# Antibody replacements against a Paenibacillus HEPN domain protein

The target is a HEPN domain-containing protein from Paenibacillus, and the sequence used may be just one domain of it. The binding site lies on helices and mixes hydrophobic side chains with polar and positively charged ones.

Target sequence: MVEIKERLLVLKMHEDVCYSICLYMLQCETMACEAAKAALYNLMKCDSFFVEDSHTKSILLRKESMKCALQLVKLKS

The binder is an antibody Fv, which starts as: VH: QVQLQQSGAELSKPGASVKMSCKASGYSFTVGDMHWIKQRPGQGLEWIGYIMPPDGGTEYNQNFKDKATLTADKSSSTAYMELSSLTSEDSAVYYCARHLVKLDYWGQGTTLTVSS VL: DIQLTQSPSSLAVSAGDNVTMSCKSSQSLLDSDIGKHSLAWYQQKPGQSPKLLIYWASRRFSGVPDRFTGSGSGTDFTLTISRVQVEDLAIYYCHQSLSRSTFGGGTKLEIK

Here is the predicted structure of the unmutated complex.
Amino acid sequence: MVEIKERLLVLKMHEDVCYSICLYMLQCETMACEAAKAALYNLMKCDSFFVEDSHTKSILLRKESMKCALQLVKLKS
Amino acid sequence: QVQLQQSGAELSKPGASVKMSCKASGYSFTVGDMHWIKQRPGQGLEWIGYIMPPDGGTEYNQNFKDKATLTADKSSSTAYMELSSLTSEDSAVYYCARHLVKLDYWGQGTTLTVSS
Amino acid sequence: DIQLTQSPSSLAVSAGDNVTMSCKSSQSLLDSDIGKHSLAWYQQKPGQSPKLLIYWASRRFSGVPDRFTGSGSGTDFTLTISRVQVEDLAIYYCHQSLSRSTFGGGTKLEIK
């Protein structure tokens, strides 16, 4: 439904929140960038994310960012 | 470096309304949600609700949805809470607190006294 | 709605003691989406605003001394302060954000 070009624009607007959460949790810019990219990639594939209202999008974005940061810690431990 | 500066103490009469502010600095205002918490003298912390600065979306504790109204101004990085129909039960310290993952940074509090 | 019950309501100890306080939830605080318990601990010193100590039940916030330890799961959570110092005089609150935000009633720690 939502075109890939539009999805990229939406995700671009949310990069700062995603990165900020990952940096908060990981305290390492390289790891935060890696986790944030993973979260944005996962959301890119989530069709329902792009049709949700802004409140729900914010919740989903924050949860995905936290999940990816936690997964990265597990893989590097 | 994250700072939340709240407006000064308020003295109000029953039945009036009051609007207090919480100015954020040291981070991008739209990145964090802003929560509001009430603490009556000698009592615990009571969650009021939050606002998401990007779009103004709010969620309220059921006990406050007819009492409190949350707004935000992105251009001034300031969140506001208005309390209506004041009673002595509204006399408290009110905190704002930033939520990124948890409520990690809190303002200094605004004291409201409602007296006859 | 999720209720949090803290105990004891107050305790008094000597500097250097270890203390333990409890927070019990009316339902599990496990956030299945992230595999973490949505339970935090806050410290409020006299005349000050609350400060975050512990989140996700056991993860210390940046700058918090390691003598503050959070533990527990499900519905039962504990804050332990080892070798209590005079500056630890405060009220300690637990907080959940799994379903709407709720605070516990607090535990007051006094230093003799």

Binder residues carry the prefix H: or L: for the heavy or light chain, while target residues have none. Numbering runs sequentially along each chain rather than following an antibody scheme. Every structure and binding change here is a computational prediction, not an observation.

At the start, H:D33 forms a salt bridge with R62, CDR-H2 meets S54, H55 and S58, and CDR-H3 lies against S20, I21 and Y24. In the light chain, L:D31 and L:D33 pair with K63, while other residues touch Y24, M25, M66, K67 and L70. Each variant is made from, and compared with, the best design so far, called the incumbent.

## L:K36Q

What happens when this CDR-L1 lysine becomes glutamine? The replacement is predicted to be neutral, and the starting design stays. Both side chains pack against L70. A leucine offers no partner for a charge, so the contact probably relies on the methylene groups that lysine and glutamine share.

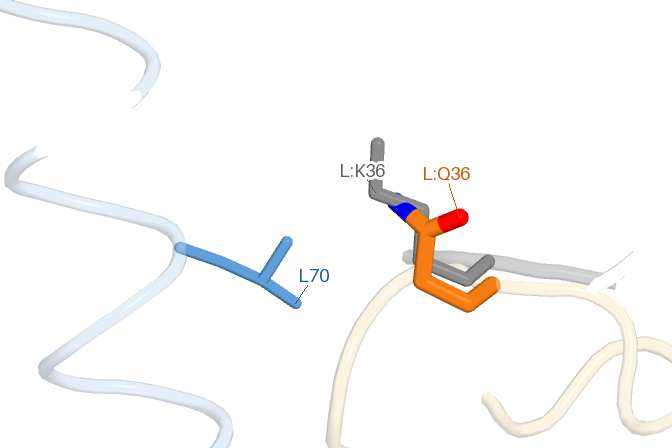
L:K36Q beside L70, with the old side chain in gray, the new one in orange and the target in blue. In every panel, a dashed line is a polar contact in that particular model; a bond that most other predictions lack is treated as absent in the text.

## H:D55E/H:L100I/L:R59N

How does the design fare with a longer acid in CDR-H2, a leucine isomer in CDR-H3 and an asparagine in CDR-L2? Predicted binding is improved, and this variant becomes the incumbent.

H:D55 hydrogen-bonded to S54, whereas H:E55 rests on S54 and bonds to S58, a helical turn away. H:I100 keeps the leucine's contact with Y24, but not its packing on S20 and I21 or its backbone hydrogen bond to R62. L:N59 gives up a marginal touch on M25. Elsewhere, H:V31 gains S20 and H:V101 gains M25 and M66, while L:W56 loses M66. The heavy chain may sit more snugly on the hydrophobic patch, but no single replacement can take the credit.

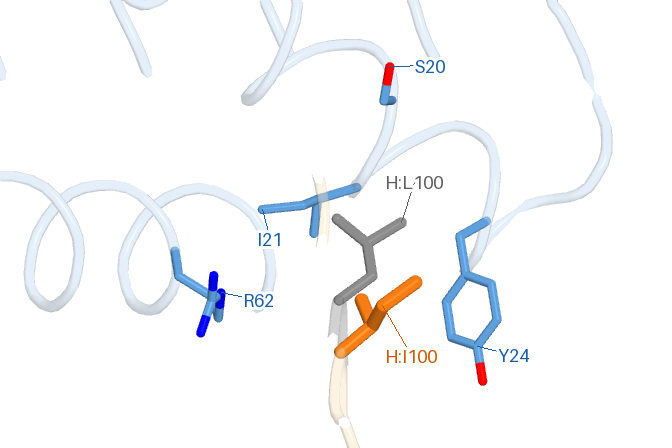
H:L100I with target residues S20, I21, Y24 and R62.

## H:P54H

What does histidine do in place of this CDR-H2 proline? It is predicted to be beneficial and is carried forward. The proline had no steady contact, but the histidine hydrogen-bonds to the backbone of M13 and packs against V17. Its ring offers both reach and a hydrogen-bond donor, which plausibly lets the loop use more of the helical surface. H:E55 also adds a bond to H55 and packing on S58, and H:K102 settles against Y24.

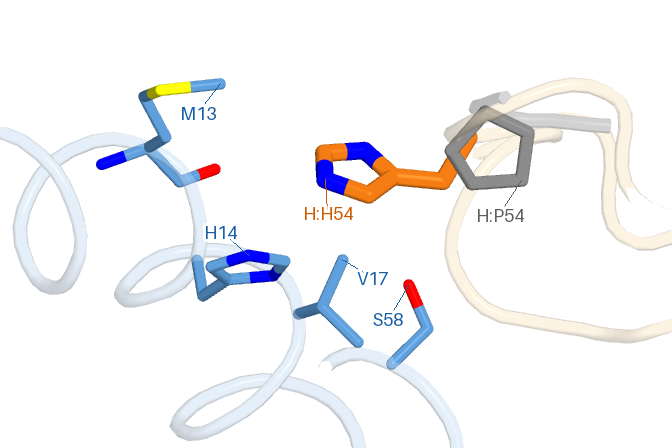
H:P54H with target residues M13, H14, V17 and S58.

## H:G32A/H:D33I/H:G57V

Suppose two glycines and an aspartate all become aliphatic: which way does the prediction move? Predicted affinity is higher, and all three replacements are kept.

In CDR-H1, H:I33 exchanges the salt bridge with R62 for packing against it, and H:A32 only grazes R62, as the glycine did. In CDR-H2, H:V57 turns a faint touch on H55 into packing. H:V31 gains V17 and H:D104 gains Y24, though H:Y50, H:M52 and H:H54 lose packing on H55, I59 and V17, respectively. Arginine has a hydrocarbon stem and a flat tip, so a nonpolar neighbor can suit it. The salt bridge is dispensable in this combination, although its removal is not tested alone.

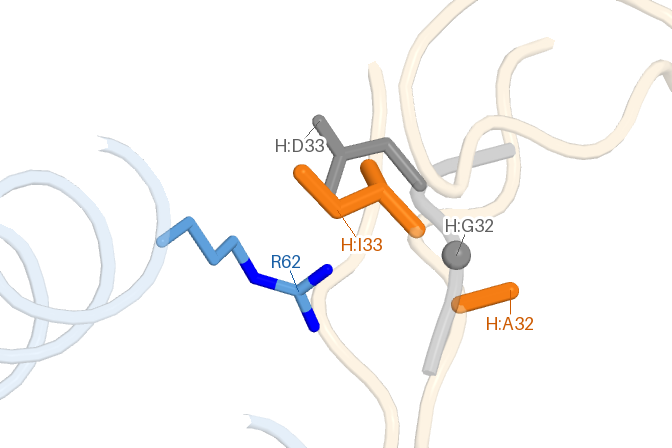
H:G32A and H:D33I beside R62.

## H:V31L/H:Y50H/L:I34H

What follows from changing contact residues in CDR-H1, CDR-H2 and CDR-L1 together? The variant is far inferior by the score and is discarded. In the incumbent, H:V31 packs on D16, V17 and S20 and bonds to R62 through its backbone, H:Y50 hydrogen-bonds to H55, and L:I34 lies against K67 and L70. The variant cannot be placed on the target with confidence, so its contacts are unknown. Leucine might crowd the valine's space, or either histidine might fit poorly, but these possibilities cannot be separated.

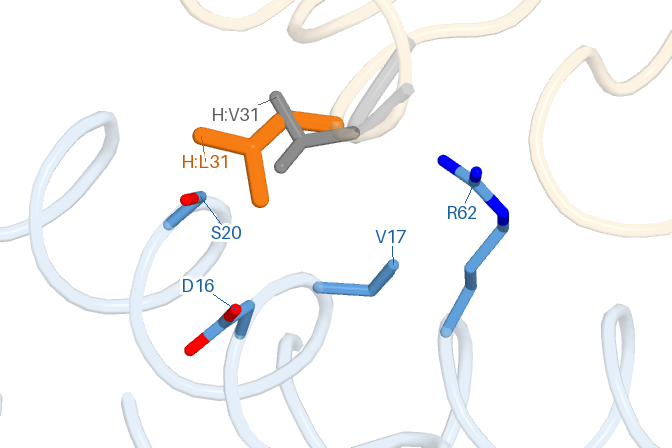
H:V31L, with the variant laid onto the earlier design's pose, near D16, V17, S20 and R62.

## H:S28N

Does asparagine differ from serine at this CDR-H1 position? Predicted binding is essentially unchanged, so the incumbent stands. Neither small polar residue makes steady contact with the target. H:Y50 picks up packing on H55 and L:I34 on M66, with no evident benefit.

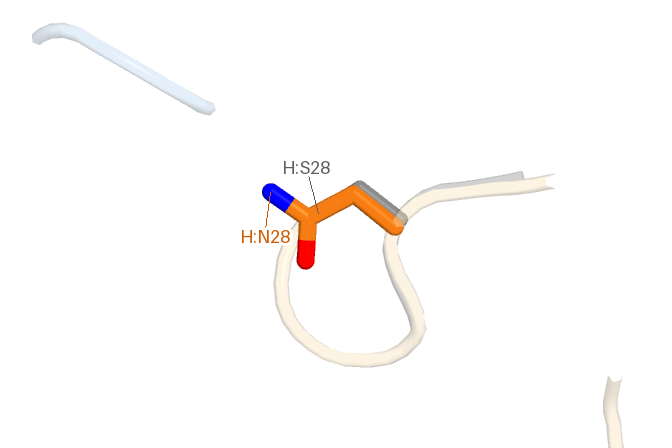
H:S28N, with no target residue close enough to be drawn.

## H:Y50M

How does methionine compare with this CDR-H2 tyrosine? The replacement is predicted to be deleterious and is dropped. Tyrosine hydrogen-bonds to H55, while methionine hardly reaches it. H:M52 also loses its packing on H55, although L:I34 gains M66. The likely lesson is that a rigid ring with a hydroxyl group engages the histidine in a way that a flexible, nonpolar chain cannot.

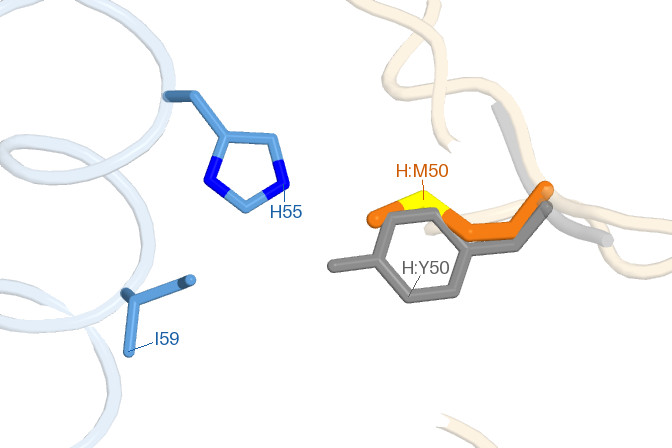
H:Y50M with target residues H55 and I59.

## H:E55Q

What if this CDR-H2 glutamate becomes its amide? Predicted affinity is about the same, and the glutamate stays. Glutamine preserves the hydrogen bond to S58, which suggests that reach and a polar tip matter more here than charge. Elsewhere, H:I100 makes a backbone bond to R62, and M66 gains contact with L:I34 while losing H:V101.

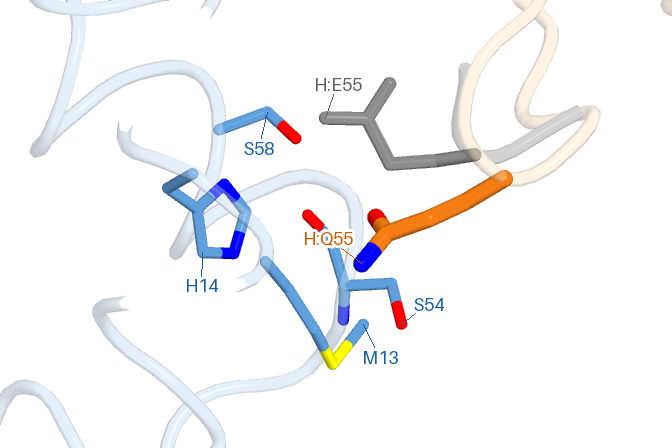
H:E55Q with target residues M13, H14, S54 and S58.

## H:I33N/H:I100L/H:K102A

Where do an asparagine in CDR-H1 and a leucine and alanine in CDR-H3 leave the design? Predicted binding is greatly reduced, and none of them is retained.

H:N33 hydrogen-bonds to R62 instead of packing on it. H:L100 holds Y24 but lets go of I21, and H:A102 lacks the lysine's hydrogen bond and packing with Y24. H:V101 also loses M25 and M66, and H:E55 its bond to S58. New packing by H:E55 on S54, L:I34 on M66 and L:F61 on Y24 does not compensate. Thinner hydrophobic coverage by the heavy chain is a reasonable explanation, though no one replacement can be blamed.

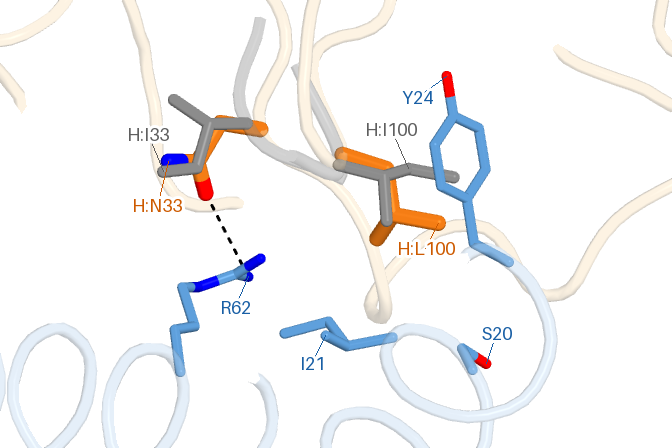
H:I100L and H:I33N with target residues S20, I21, Y24 and R62.

## H:K102I

What is the effect of isoleucine at this CDR-H3 position, with nothing else changed? The variant is superior by the score and takes over as incumbent. Lysine packed on Y24 and hydrogen-bonded to it, yet isoleucine only brushes the ring, and H:V101 loses M66. The contacts do not explain the gain. Perhaps a branched residue steadies the loop, or avoids the cost of partly burying a charge.

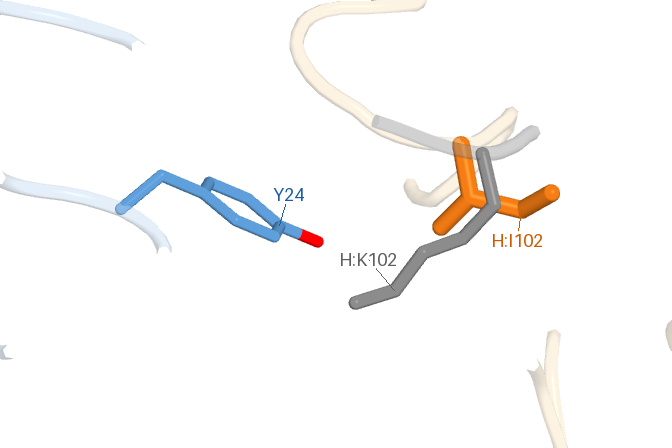
H:K102I beside Y24.

## H:H54Q/L:L30S/L:K36F/L:S99G

What comes of a CDR-H2 replacement joined to three in the light chain? Together they are predicted to be neutral and are set aside. H:H54 only grazes M13 in the incumbent's model, and glutamine does likewise. L:F36 packs on L70, as lysine and glutamine did, while L:S30 and L:G99 lack steady contacts, like their predecessors. H:V101 gains I21 and L:W56 loses L70. L:36 appears tolerant, though opposing effects could be cancelling.

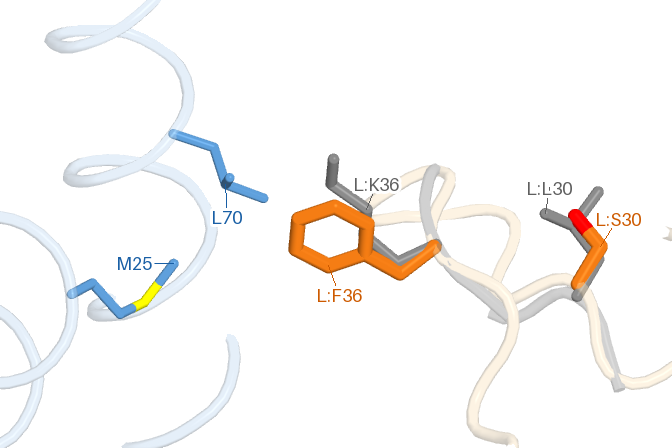
L:K36F and L:L30S with target residues M25 and L70.

## L:H37Q

How does glutamine fare in place of this CDR-L1 histidine? Predicted binding is effectively unchanged, and the histidine remains. Neither residue steadily touches the target, which probably explains the indifference. H:V101 gains I21, while L:I34 slips off L70.

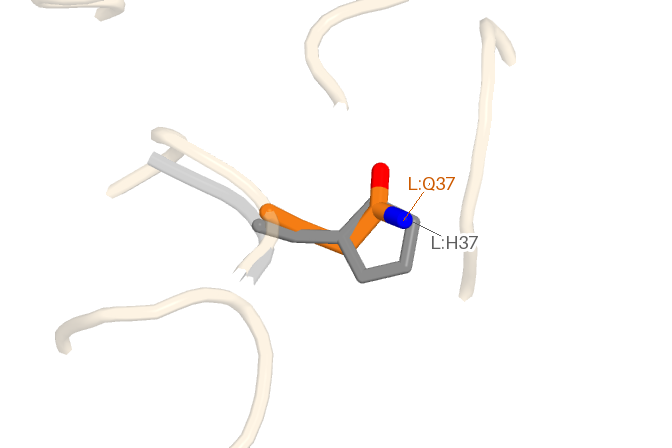
L:H37Q, with no target residue near enough to show.

## H:D104E

What does an extra methylene do to this CDR-H3 acid? Predicted affinity is lower, so the aspartate stays. Both acids pack on Y24 and hydrogen-bond to it, and H:V101 even regains M66, so the contacts leave the loss unexplained. The longer chain may make the same bond with more strain, or pay more to be held still.

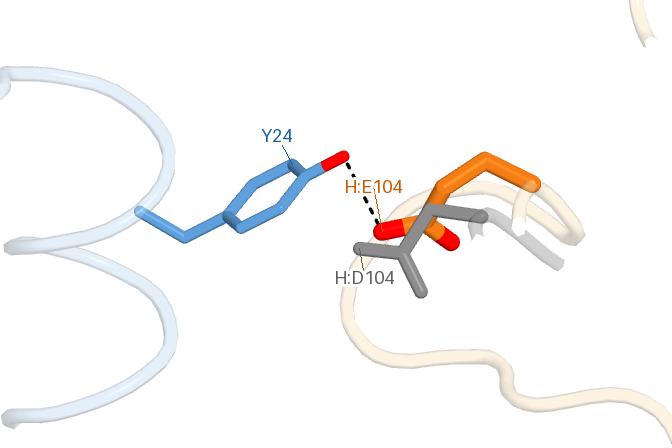
H:D104E beside Y24.

## H:S28N

How does this CDR-H1 replacement behave now that H:I102 is present? It is again predicted to be neutral and is not adopted. Neither serine nor asparagine engages the target. H:V101 gains I21 and L:I34 loses K67, shifts that may simply reflect variation between models.

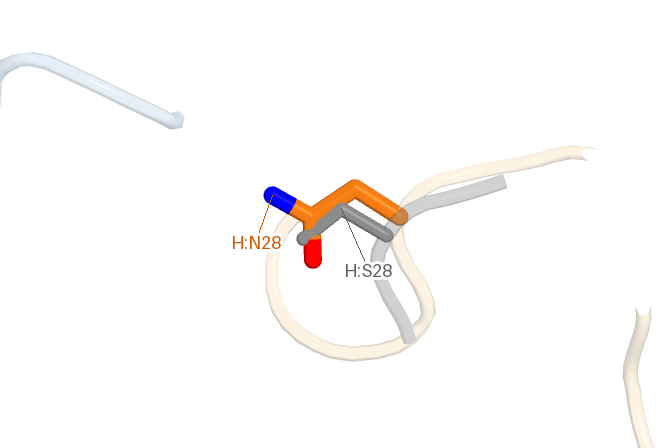
H:S28N, shown without target residues because none lies close by.

## L:S38L

What happens when this CDR-L1 serine grows into leucine? The variant is level by the score, leaving the incumbent in place. Like serine, leucine finds no steady partner on the target, so its added hydrophobic surface apparently goes unused. H:V101 once more picks up I21.

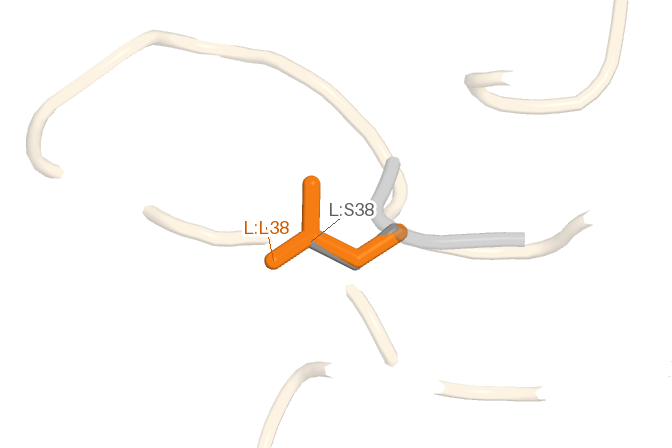
L:S38L, with no target residue within drawing range.

## H:S28N/H:P53I/H:G56L/L:S101H

What results from pairing that CDR-H1 asparagine with two aliphatic residues in CDR-H2 and a histidine in CDR-L3? Predicted binding is improved, and all four pass into the new incumbent.

None of these positions makes steady target contact before or after. However, H:H54 now packs on H14 and V17, and H:V101 on I21, while L:I34 loses K67 and L:W56 loses L70. Replacing a proline and a glycine on either side of H:H54 may reshape the loop to present it better. That remains an inference, although the neutral results for H:S28N alone point toward the other replacements.

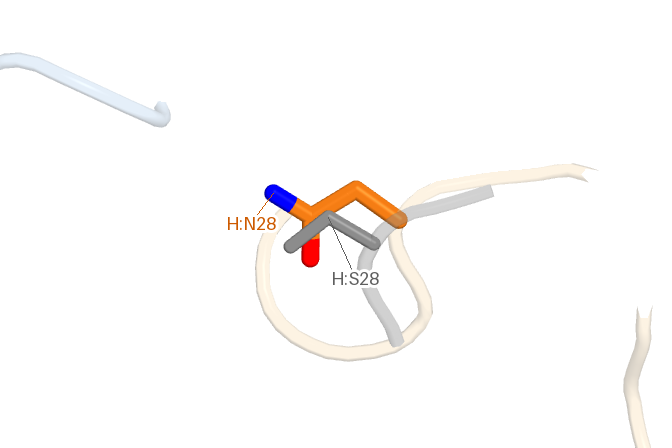
H:S28N, which has no target residue near enough to appear.

## H:A32G/H:Y50V/H:D104P/L:F61W

How does the design respond to replacements spread across CDR-H1, CDR-H2, CDR-H3 and CDR-L2? They are predicted to be strongly deleterious and are rejected. No reliable pose emerges, so only the old contacts are known. H:A32 and L:F61 lightly touched R62 and Y24, respectively, while H:Y50 bonded to H55 and H:D104 to Y24. Valine and proline side chains cannot supply those hydrogen bonds, and proline also constrains the backbone. These are plausible causes, since both positions proved sensitive on their own.

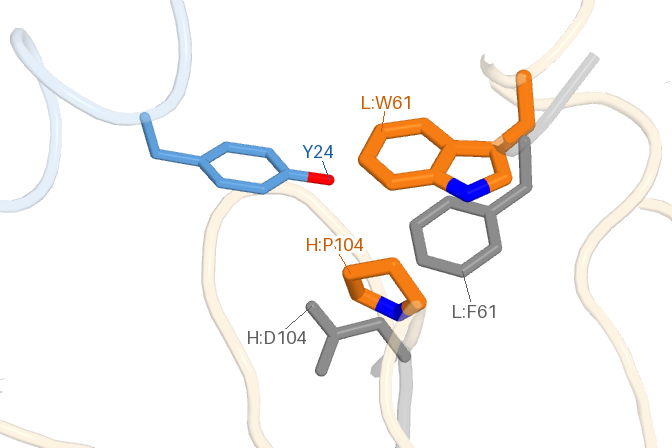
H:D104P and L:F61W near Y24.

## H:E55D/H:V57E/H:D104S

What if the acid at H:55 is shortened, another is added at H:57, and the one at H:104 becomes serine? Predicted affinity is much lower, and the incumbent is retained.

The pose shifts, and none of the new residues holds a steady contact. Gone are the bonding and packing of H:E55 with S58 and of H:D104 with Y24, along with the packing of H:V57 on H55. H:M52 also leaves H55, and L:I34 leaves L70. Shorter polar side chains and a charge at a packing position may together unseat the binder, but their separate shares are unknown.

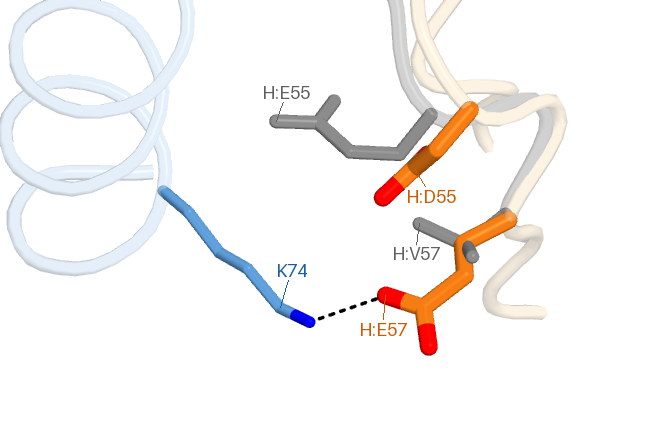
H:E55D and H:V57E, with the old binder laid onto the new pose and target residue K74 drawn.

## The resulting design

The best design overall is the H:S28N/H:P53I/H:G56L/L:S101H variant, which also inherits H:G32A/H:D33I/H:P54H/H:D55E/H:G57V/H:L100I/H:K102I/L:R59N. It is far superior to the start by the score, and its interface is modelled with confidence.

Final sequence: VH: QVQLQQSGAELSKPGASVKMSCKASGYNFTVAIMHWIKQRPGQGLEWIGYIMIHELVTEYNQNFKDKATLTADKSSSTAYMELSSLTSEDSAVYYCARHIVILDYWGQGTTLTVSS VL: DIQLTQSPSSLAVSAGDNVTMSCKSSQSLLDSDIGKHSLAWYQQKPGQSPKLLIYWASNRFSGVPDRFTGSGSGTDFTLTISRVQVEDLAIYYCHQSLSRHTFGGGTKLEIK

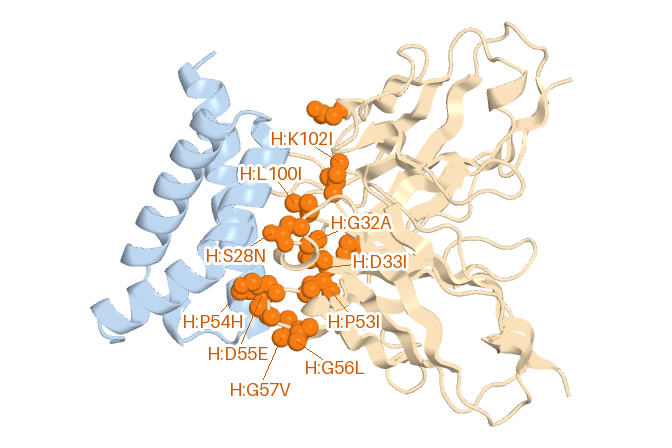
The whole final complex, with the target in pale blue, the binder in pale orange and side chains that differ from the start as orange spheres.

## What this target wants

The predictions favor aliphatic residues at H:100, H:101 and H:102, which together cover I21, Y24, M25 and M66, with aspartate at H:104 hydrogen-bonding to Y24. Around H55 they favor tyrosine at H:50, supported by packing from H:M52, H:V57 and H:E59. Either glutamate or glutamine at H:55 reaches S58, and histidine at H:54 extends the interface to M13, H14 and V17.

In CDR-H1, H:V31 lies against D16, V17 and S20, and H:I33 packs on R62, though neither position is tested alone. The light chain contributes L:D31 and L:D33 for K63 and L:W56 for M25, none of which is varied, plus L:I34 and the tolerant L:36 against L70.

The predictions argue against methionine at H:50, glutamate at H:104, and combinations that strip several established contacts at once. They give little reason to make isolated replacements away from the target, or to prize a salt bridge or hydrogen bond for its own sake.